Interviewer: The binder covers a mostly helical surface of a phage gp6-like head-tail connector protein, together with an adjoining loop.

The target is: MAVLTLEETKQYLRVDSSDEDGFISGLIETGERLCADVARMELSELEAHLPMVRIAVLYAAAYLYEHREQADHGELVQTLRSLLFGIRKEVF

The starting nanobody is: QVQLQESGGGLVQPGGSLRLSCAASGFTVGNAIMSWVRQAPGEGREWVSSIEEDTDTTYYADSVKGRFTIARDNVKNTLYLLMDSLKSDDTAVYYCARISFRRGVGGKIYWGQGTQVTVSS

Computed backbone of the complex, before any changes:
Amino acid sequence: MAVLTLEETKQYLRVDSSDEDGFISGLIETGERLCADVARMELSELEAHLPMVRIAVLYAAAYLYEHREQADHGELVQTLRSLLFGIRKEVF
Amino acid sequence: QVQLQESGGGLVQPGGSLRLSCAASGFTVGNAIMSWVRQAPGEGREWVSSIEEDTDTTYYADSVKGRFTIARDNVKNTLYLLMDSLKSDDTAVYYCARISFRRGVGGKIYWGQGTQVTVSS
Repeated sequence: MAVLTLEETKQYLRVDSSDEDGFISGLIETGERLCADVARMELSELEAHLPMVRIAVLYAAAYLYEHREQADHGELVQTLRSLLFGIRKEVF
Repeated sequence: QVQLQESGGGLVQPGGSLRLSCAASGFTVGNAIMSWVRQAPGEGREWVSSIEEDTDTTYYADSVKGRFTIARDNVKNTLYLLMDSLKSDDTAVYYCARISFRRGVGGKIYWGQGTQVTVSS
């Protein structure tokens, strides 16, 4: 299941045009995958932690929206580890 | 300019309580997602709690749920973390953080300097 909707994400980004809907939807999916990987969970398992994961996915989508041309997103991964460490700690 | 200043840390015995404060300037705490993040010696940073800007909805890491409470006071422009039933595992430097999602700023976290909490007998 999706952690965020396109409309919800656009509201947080302050984007009101539909010109980038496909791009932003792709960023949400990328963010969800990154968060699932960092938390060592399947996407379906993120739903149990949805409030915490929403913040992390929003962060990832916003980061990638502004840094779309950069190849190295190490800072993004480090930040996601911090945000998701609490839910990951018990599993590992 | 965004500034965050934590206080209220200290030495406490297991089972004790502390209240951490984070005084903010350069923005209104009610208009931002605010978080507490902690870092134990030799560990990575661990998210503890967040409060949303629009709904005042609160979120907690499983390790602190039921023991910690995040709150904010918009009049004093201050974020709080009320910590009860403290355990040795809670020993860490606690950081206040503002998380930005806006276009133009992007994904960015503004950090305070941290306040030390030590739970020890």

How do they meet?

Designer: Every structure and binding effect here is computed, not measured. Numbering is sequential, with no antibody scheme. In CDR3, F101 rests against target Y12, L58, Y59 and A62. In CDR2, E52 forms a salt bridge with target R54, while framework W47 covers target M52 and L83.

Interviewer: Does Y59W/G106W leave the target bound more firmly?

Designer: No, less firmly, by prediction. Binder Y59 lies against target P51, and G106 grazes target A62 and E66. With two tryptophans there is no reliable pose. Crowding is plausible, but neither mutation is isolated.

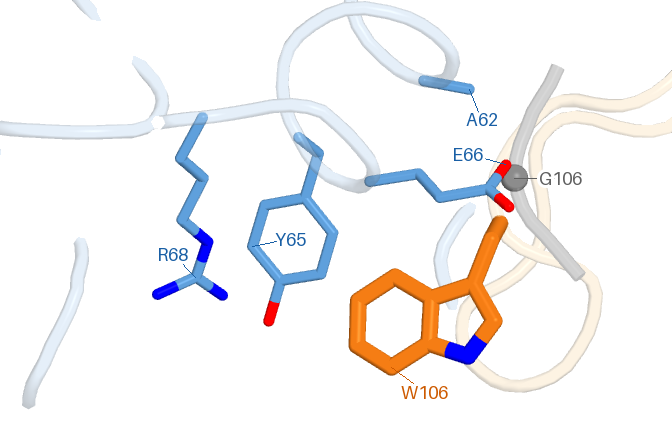
G106W near target A62, Y65, E66 and R68, with the old residue gray, the new orange and the target blue. Here and below, any dashes link polar atoms that lie close in one sampled model; a bond that most other predictions lack is treated as absent in the text.

Interviewer: Does R102D/V105K/G106I favour or disfavour binding?

Designer: It disfavours predicted binding. Aspartate removes the like-charge pairing of R102 with target R14, but V105 and G106, both skimming target E66, grow larger. The variant cannot be placed confidently, so the cause stays open.

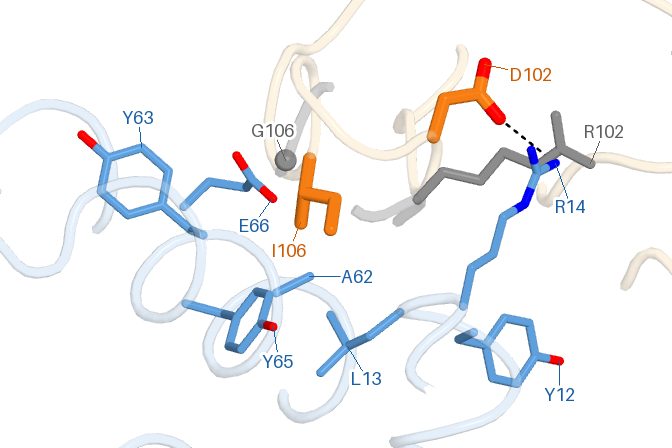
G106I and R102D with target residues including R14, A62 and E66.

Interviewer: What is the expected effect of I99M/G107K?

Designer: It is expected to diminish binding. I99 lightly touches target I55, Y59 and L83, and the G107 backbone hydrogen-bonds to target Y59. No clear pose emerges; perhaps lysine's charge suits this largely nonpolar patch poorly.

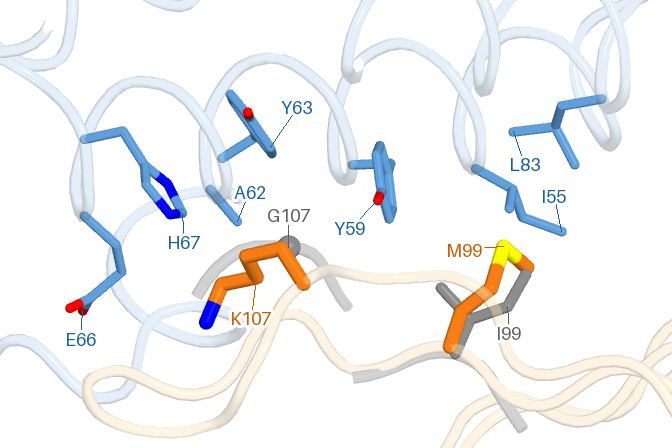
G107K and I99M with target residues including I55, Y59, Y63 and L83.

Interviewer: Describe the change in predicted affinity from R103L/G106N.

Designer: Predicted affinity falls. R103 pairs backbones with target L13 and leans on target Y65. Leucine could keep a backbone bond, so the loss may reflect its side chain or the replaced glycine. The pose is too uncertain to tell.

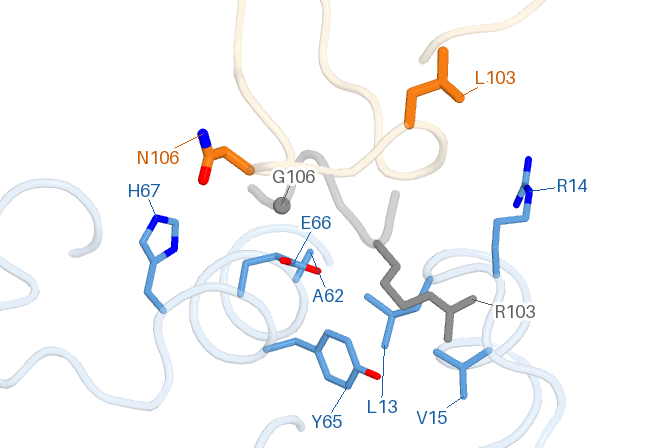
R103L and G106N, laid onto the earlier design's pose, near target L13, R14, Y65 and E66.

Interviewer: Does T57D/G107P make this a weaker binder?

Designer: No, a stronger one, as modelled, and it becomes the working design. P107 trades glycine's hydrogen bond for packing against target Y59, A62 and Y63, and may stiffen CDR3. Binder I99 gains packing on target Y59 as F101 loses it, R103 moves its hydrogen bond to the target R14 backbone, and R102 no longer sits near that arginine's charge. Position 57 has no stable contact either way, so proline is the likelier contributor, though unproven.

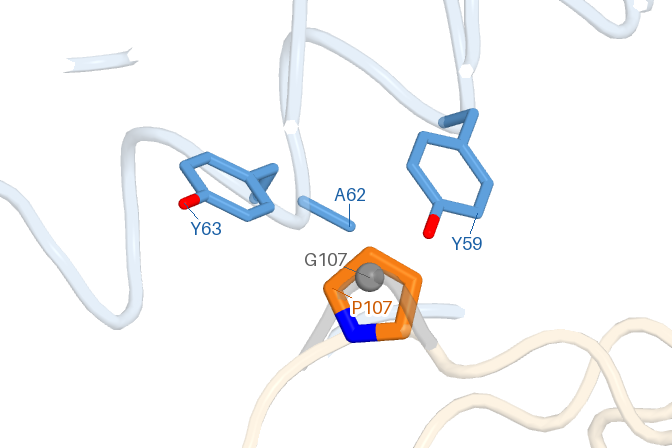
G107P with target Y59, A62 and Y63.

Interviewer: Is the target held more firmly with R102G?

Designer: No, less firmly, in the prediction. Both residues merely brush target E66, and R103 gains packing on target R14, so contacts don't explain it. Glycine may loosen the loop.

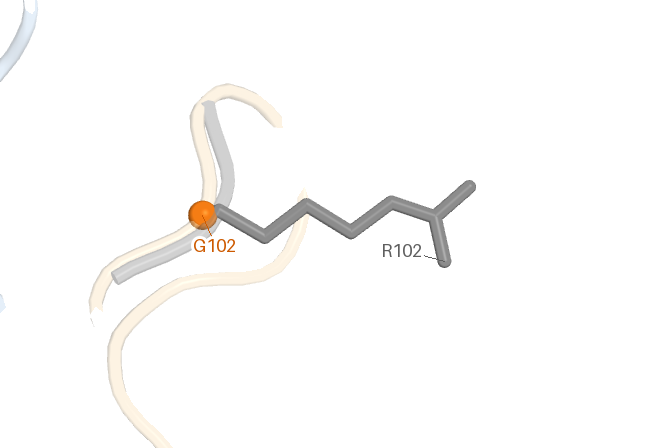
R102G, with no target residue close enough to draw.

Interviewer: Comment on whether G30Y/F101L/P107N favours binding.

Designer: It strongly disfavours predicted binding, leaving no dependable pose. G30 has no lasting contact, whereas F101 and P107 both press on the target around A62. Losing those two rings probably costs nonpolar packing.

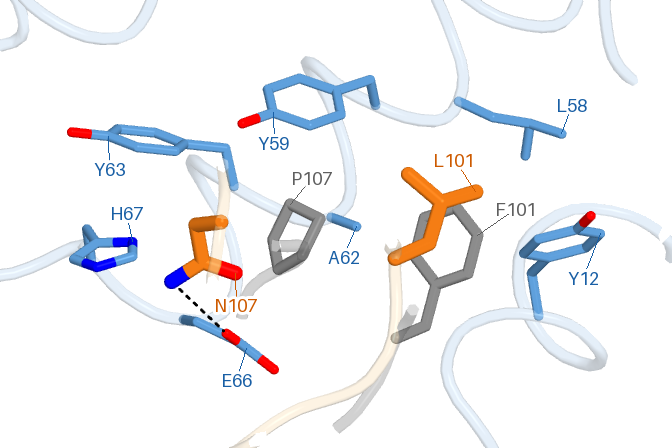
P107N and F101L with target residues including Y12, Y59, A62 and Y63.

Interviewer: What should I expect from I109F?

Designer: It is expected to diminish binding greatly. I109 sits against target Y59, and this mutation alone leaves the pose unresolved. Phenylalanine is hydrophobic too, so size or shape is the likely problem.

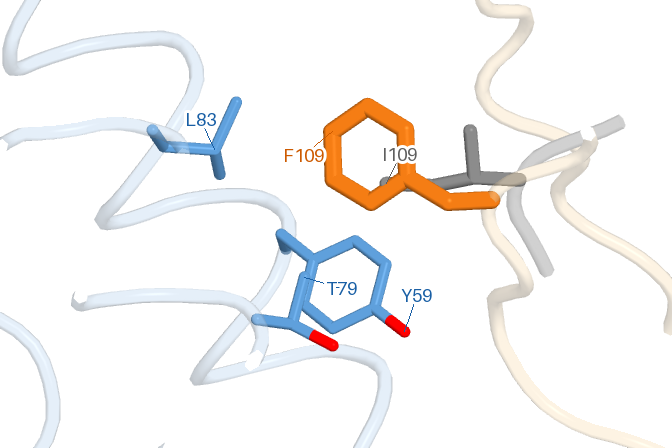
I109F with target Y59, T79 and L83.

Interviewer: How does predicted affinity change with Y59F/F101I/R102Y?

Designer: Predicted affinity falls sharply, with no trustworthy pose. Binder Y59, against target P51, loses its hydroxyl, and R102 has little contact to lose. I suspect isoleucine cannot span target Y12, L58 and A62 as F101 does, but the mutations come together.

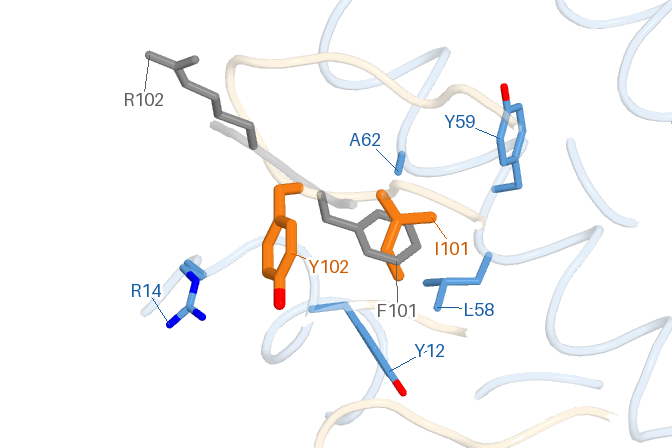
F101I and R102Y with target Y12, R14, L58, Y59 and A62.

Interviewer: Does Y59K weaken the binder?

Designer: Yes, it is predicted to be much weaker, and its placement is uncertain. The binder's tyrosine lies against target P51. Aromatic rings pack well on proline, and a flexible, charged lysine near target R54 may be repelled.

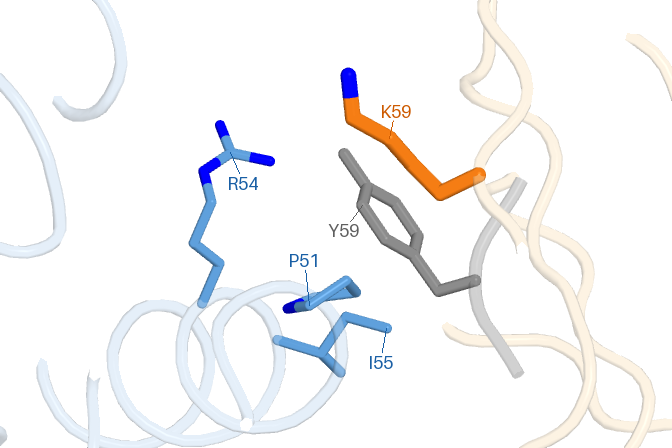
Y59K with target P51, R54 and I55.

Interviewer: Does G106D give a firmer hold?

Designer: No, a looser one, as computed. G106 skims target A62, E66 and H67, and the variant has no convincing pose. Aspartate might repel that glutamate, or the loop may need glycine's backbone freedom.

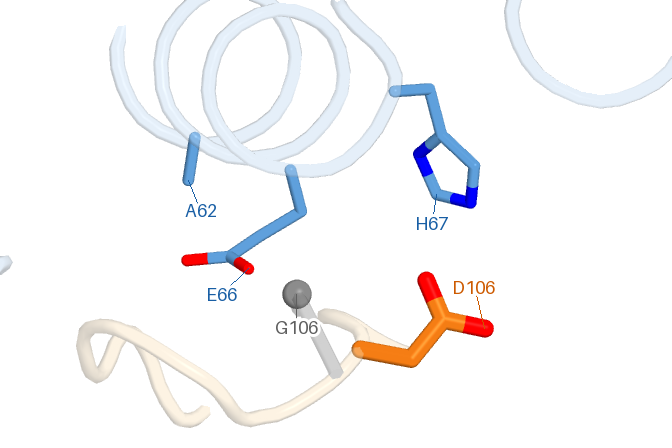
G106D with target A62, E66 and H67.

Interviewer: Is G30D/R103H/I109Y favourable or unfavourable?

Designer: Very unfavourable to predicted binding, with no settled pose. G30 has no stable partner, R103 bonds to the target R14 backbone, and I109 meets target Y59. Another aromatic at 109 echoes I109F, though the other mutations may contribute.

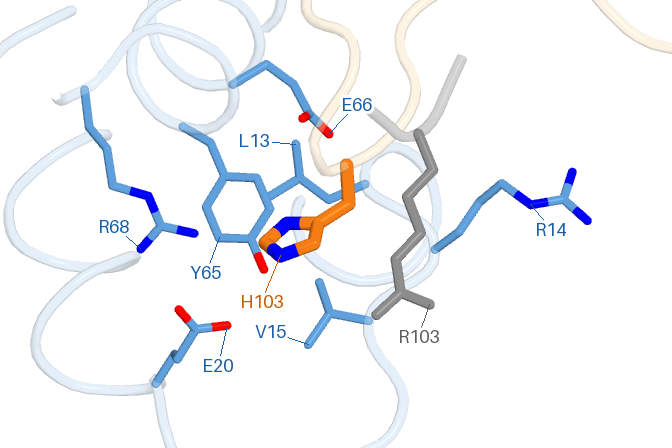
R103H, laid onto the earlier design's pose, near target L13, R14, V15 and Y65.

Interviewer: Briefly, what is the expected effect of E53H?

Designer: It is expected to enhance binding, and joins the working design. E53 grazes target Y12, while histidine makes no steady contact. R103 exchanges its hydrogen bond to target R14 for packing. These contacts don't explain the gain.

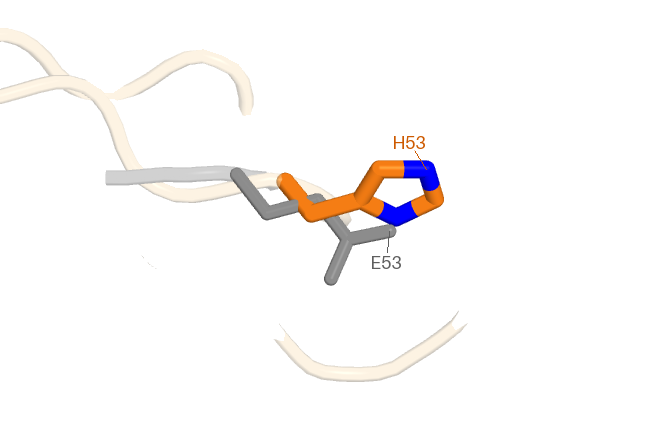
E53H, with no target residue near enough to show.

Interviewer: What happens to predicted affinity with Y59Q?

Designer: Predicted affinity holds about steady, and the working design keeps tyrosine. Glutamine only brushes target P51, and R103 loses its packing on target R14. The ring thus seems dispensable, suggesting that lysine's charge is the trouble in Y59K.

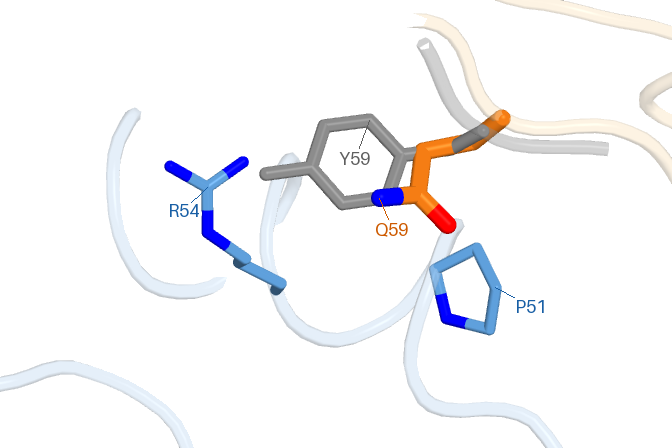
Y59Q with target P51 and R54.

Interviewer: Is the binder weaker with D54L/R102Y?

Designer: No, it is modelled as stronger, and both mutations carry forward. L54 packs against target Q11 and Y12, where aspartate has no steady contact. Y102 packs against and hydrogen-bonds to target R14, plausibly a better partner for it than another arginine. The pose also shifts: binder E46, H53 and Y59 gain packing on target F85, Y12 and M52 respectively, while N31 loses its contacts with target Q11 and Y12, and R103 its packing on target R14. Neither mutation earns sole credit.

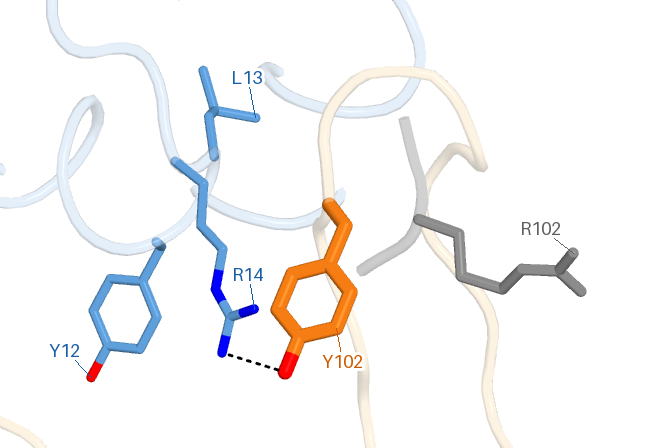
R102Y with target Y12, L13 and R14.

Interviewer: Does L54R/F101L/I109V bind the target more firmly?

Designer: No, far less firmly, by prediction, and without a reliable pose. L54, against target Q11 and Y12, becomes charged, while F101 and I109, both against target Y59, shrink. Any of these could erode hydrophobic packing.

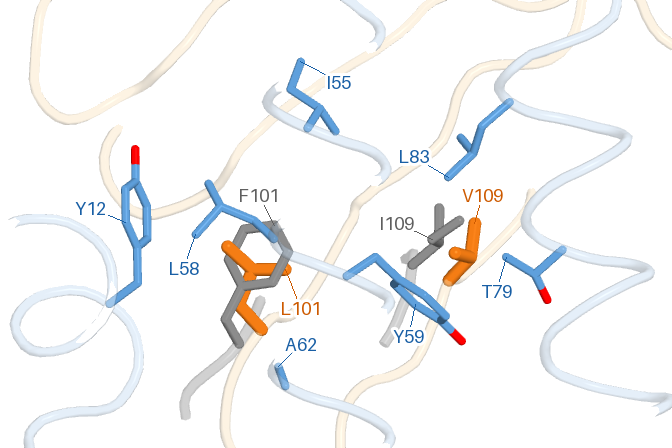
F101L and I109V with target residues including Y12, L58, Y59 and A62.

Interviewer: Does F101W/G106W favour binding or disfavour it?

Designer: It heavily disfavours computed binding, and the pose is unclear. Tryptophan may overfill the space F101 occupies among target Y12, L58, Y59 and A62. But G106, beside target E66, is also replaced, as in several other losing variants.

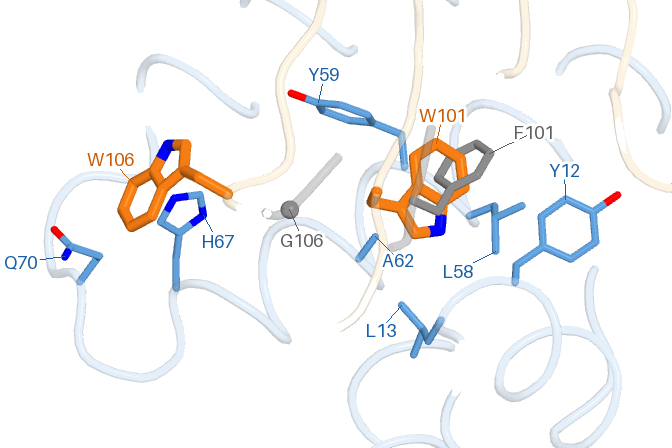
F101W and G106W with target residues including Y12, Y59, A62 and H67.

Interviewer: What effect is expected from I33V/E52D/T58I?

Designer: It is expected to enhance binding, and is kept. V33 retains contact with target I55 but gives up target Y12. D52 keeps the hydrogen bond to that tyrosine and adds packing, losing the salt bridge to target R54. Position 58 still just grazes target P51. Shorter side chains may fit better around the tyrosine, though no mutation is isolated.

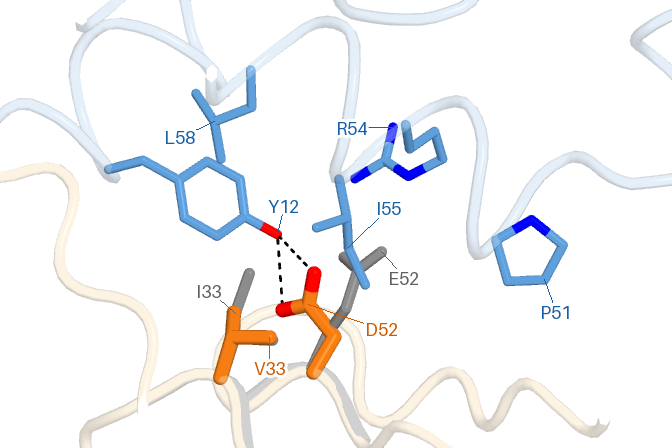
E52D and I33V with target Y12, P51, R54, I55 and L58.

Interviewer: Which design is best overall?

Designer: The one carrying I33V/E52D/E53H/D54L/T57D/T58I/R102Y/G107P. Its predicted binding is far better than the start's, with moderate confidence in the interface.

Its sequence is: QVQLQESGGGLVQPGGSLRLSCAASGFTVGNAVMSWVRQAPGEGREWVSSIDHLTDDIYYADSVKGRFTIARDNVKNTLYLLMDSLKSDDTAVYYCARISFYRGVGPKIYWGQGTQVTVSS

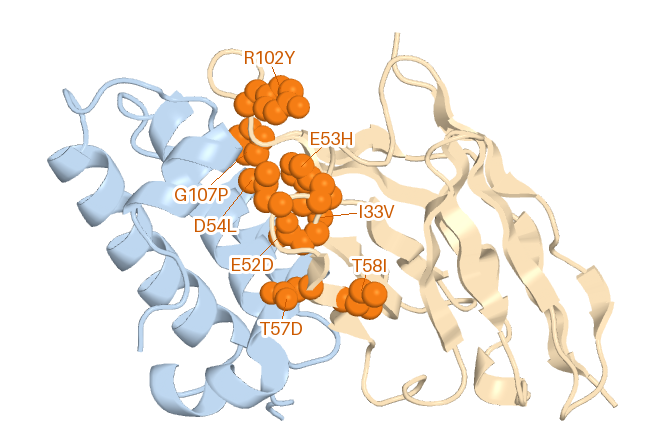
The final complex, target pale blue and binder pale orange, with side chains that differ from the start as orange spheres.

Interviewer: What does this target want from a binder?

Designer: The predictions favour closely fitted nonpolar side chains around target Y59 and A62: phenylalanine at binder 101, proline at 107, and isoleucine at 99 and 109. Around target Y12 they favour D52, H53 and L54, and beside target R14, tyrosine at 102. Binder R103 and G104 supply backbone hydrogen bonds, and W47 covers target M52, S82 and L83. Binder 59 accepts tyrosine or neutral glutamine.

They disfavour lysine at binder 59, glycine at 102 and aromatics at 109. Every variant replacing F101 or G106 is also predicted to bind worse, although among those only G106D is isolated, so keeping both is the cautious choice.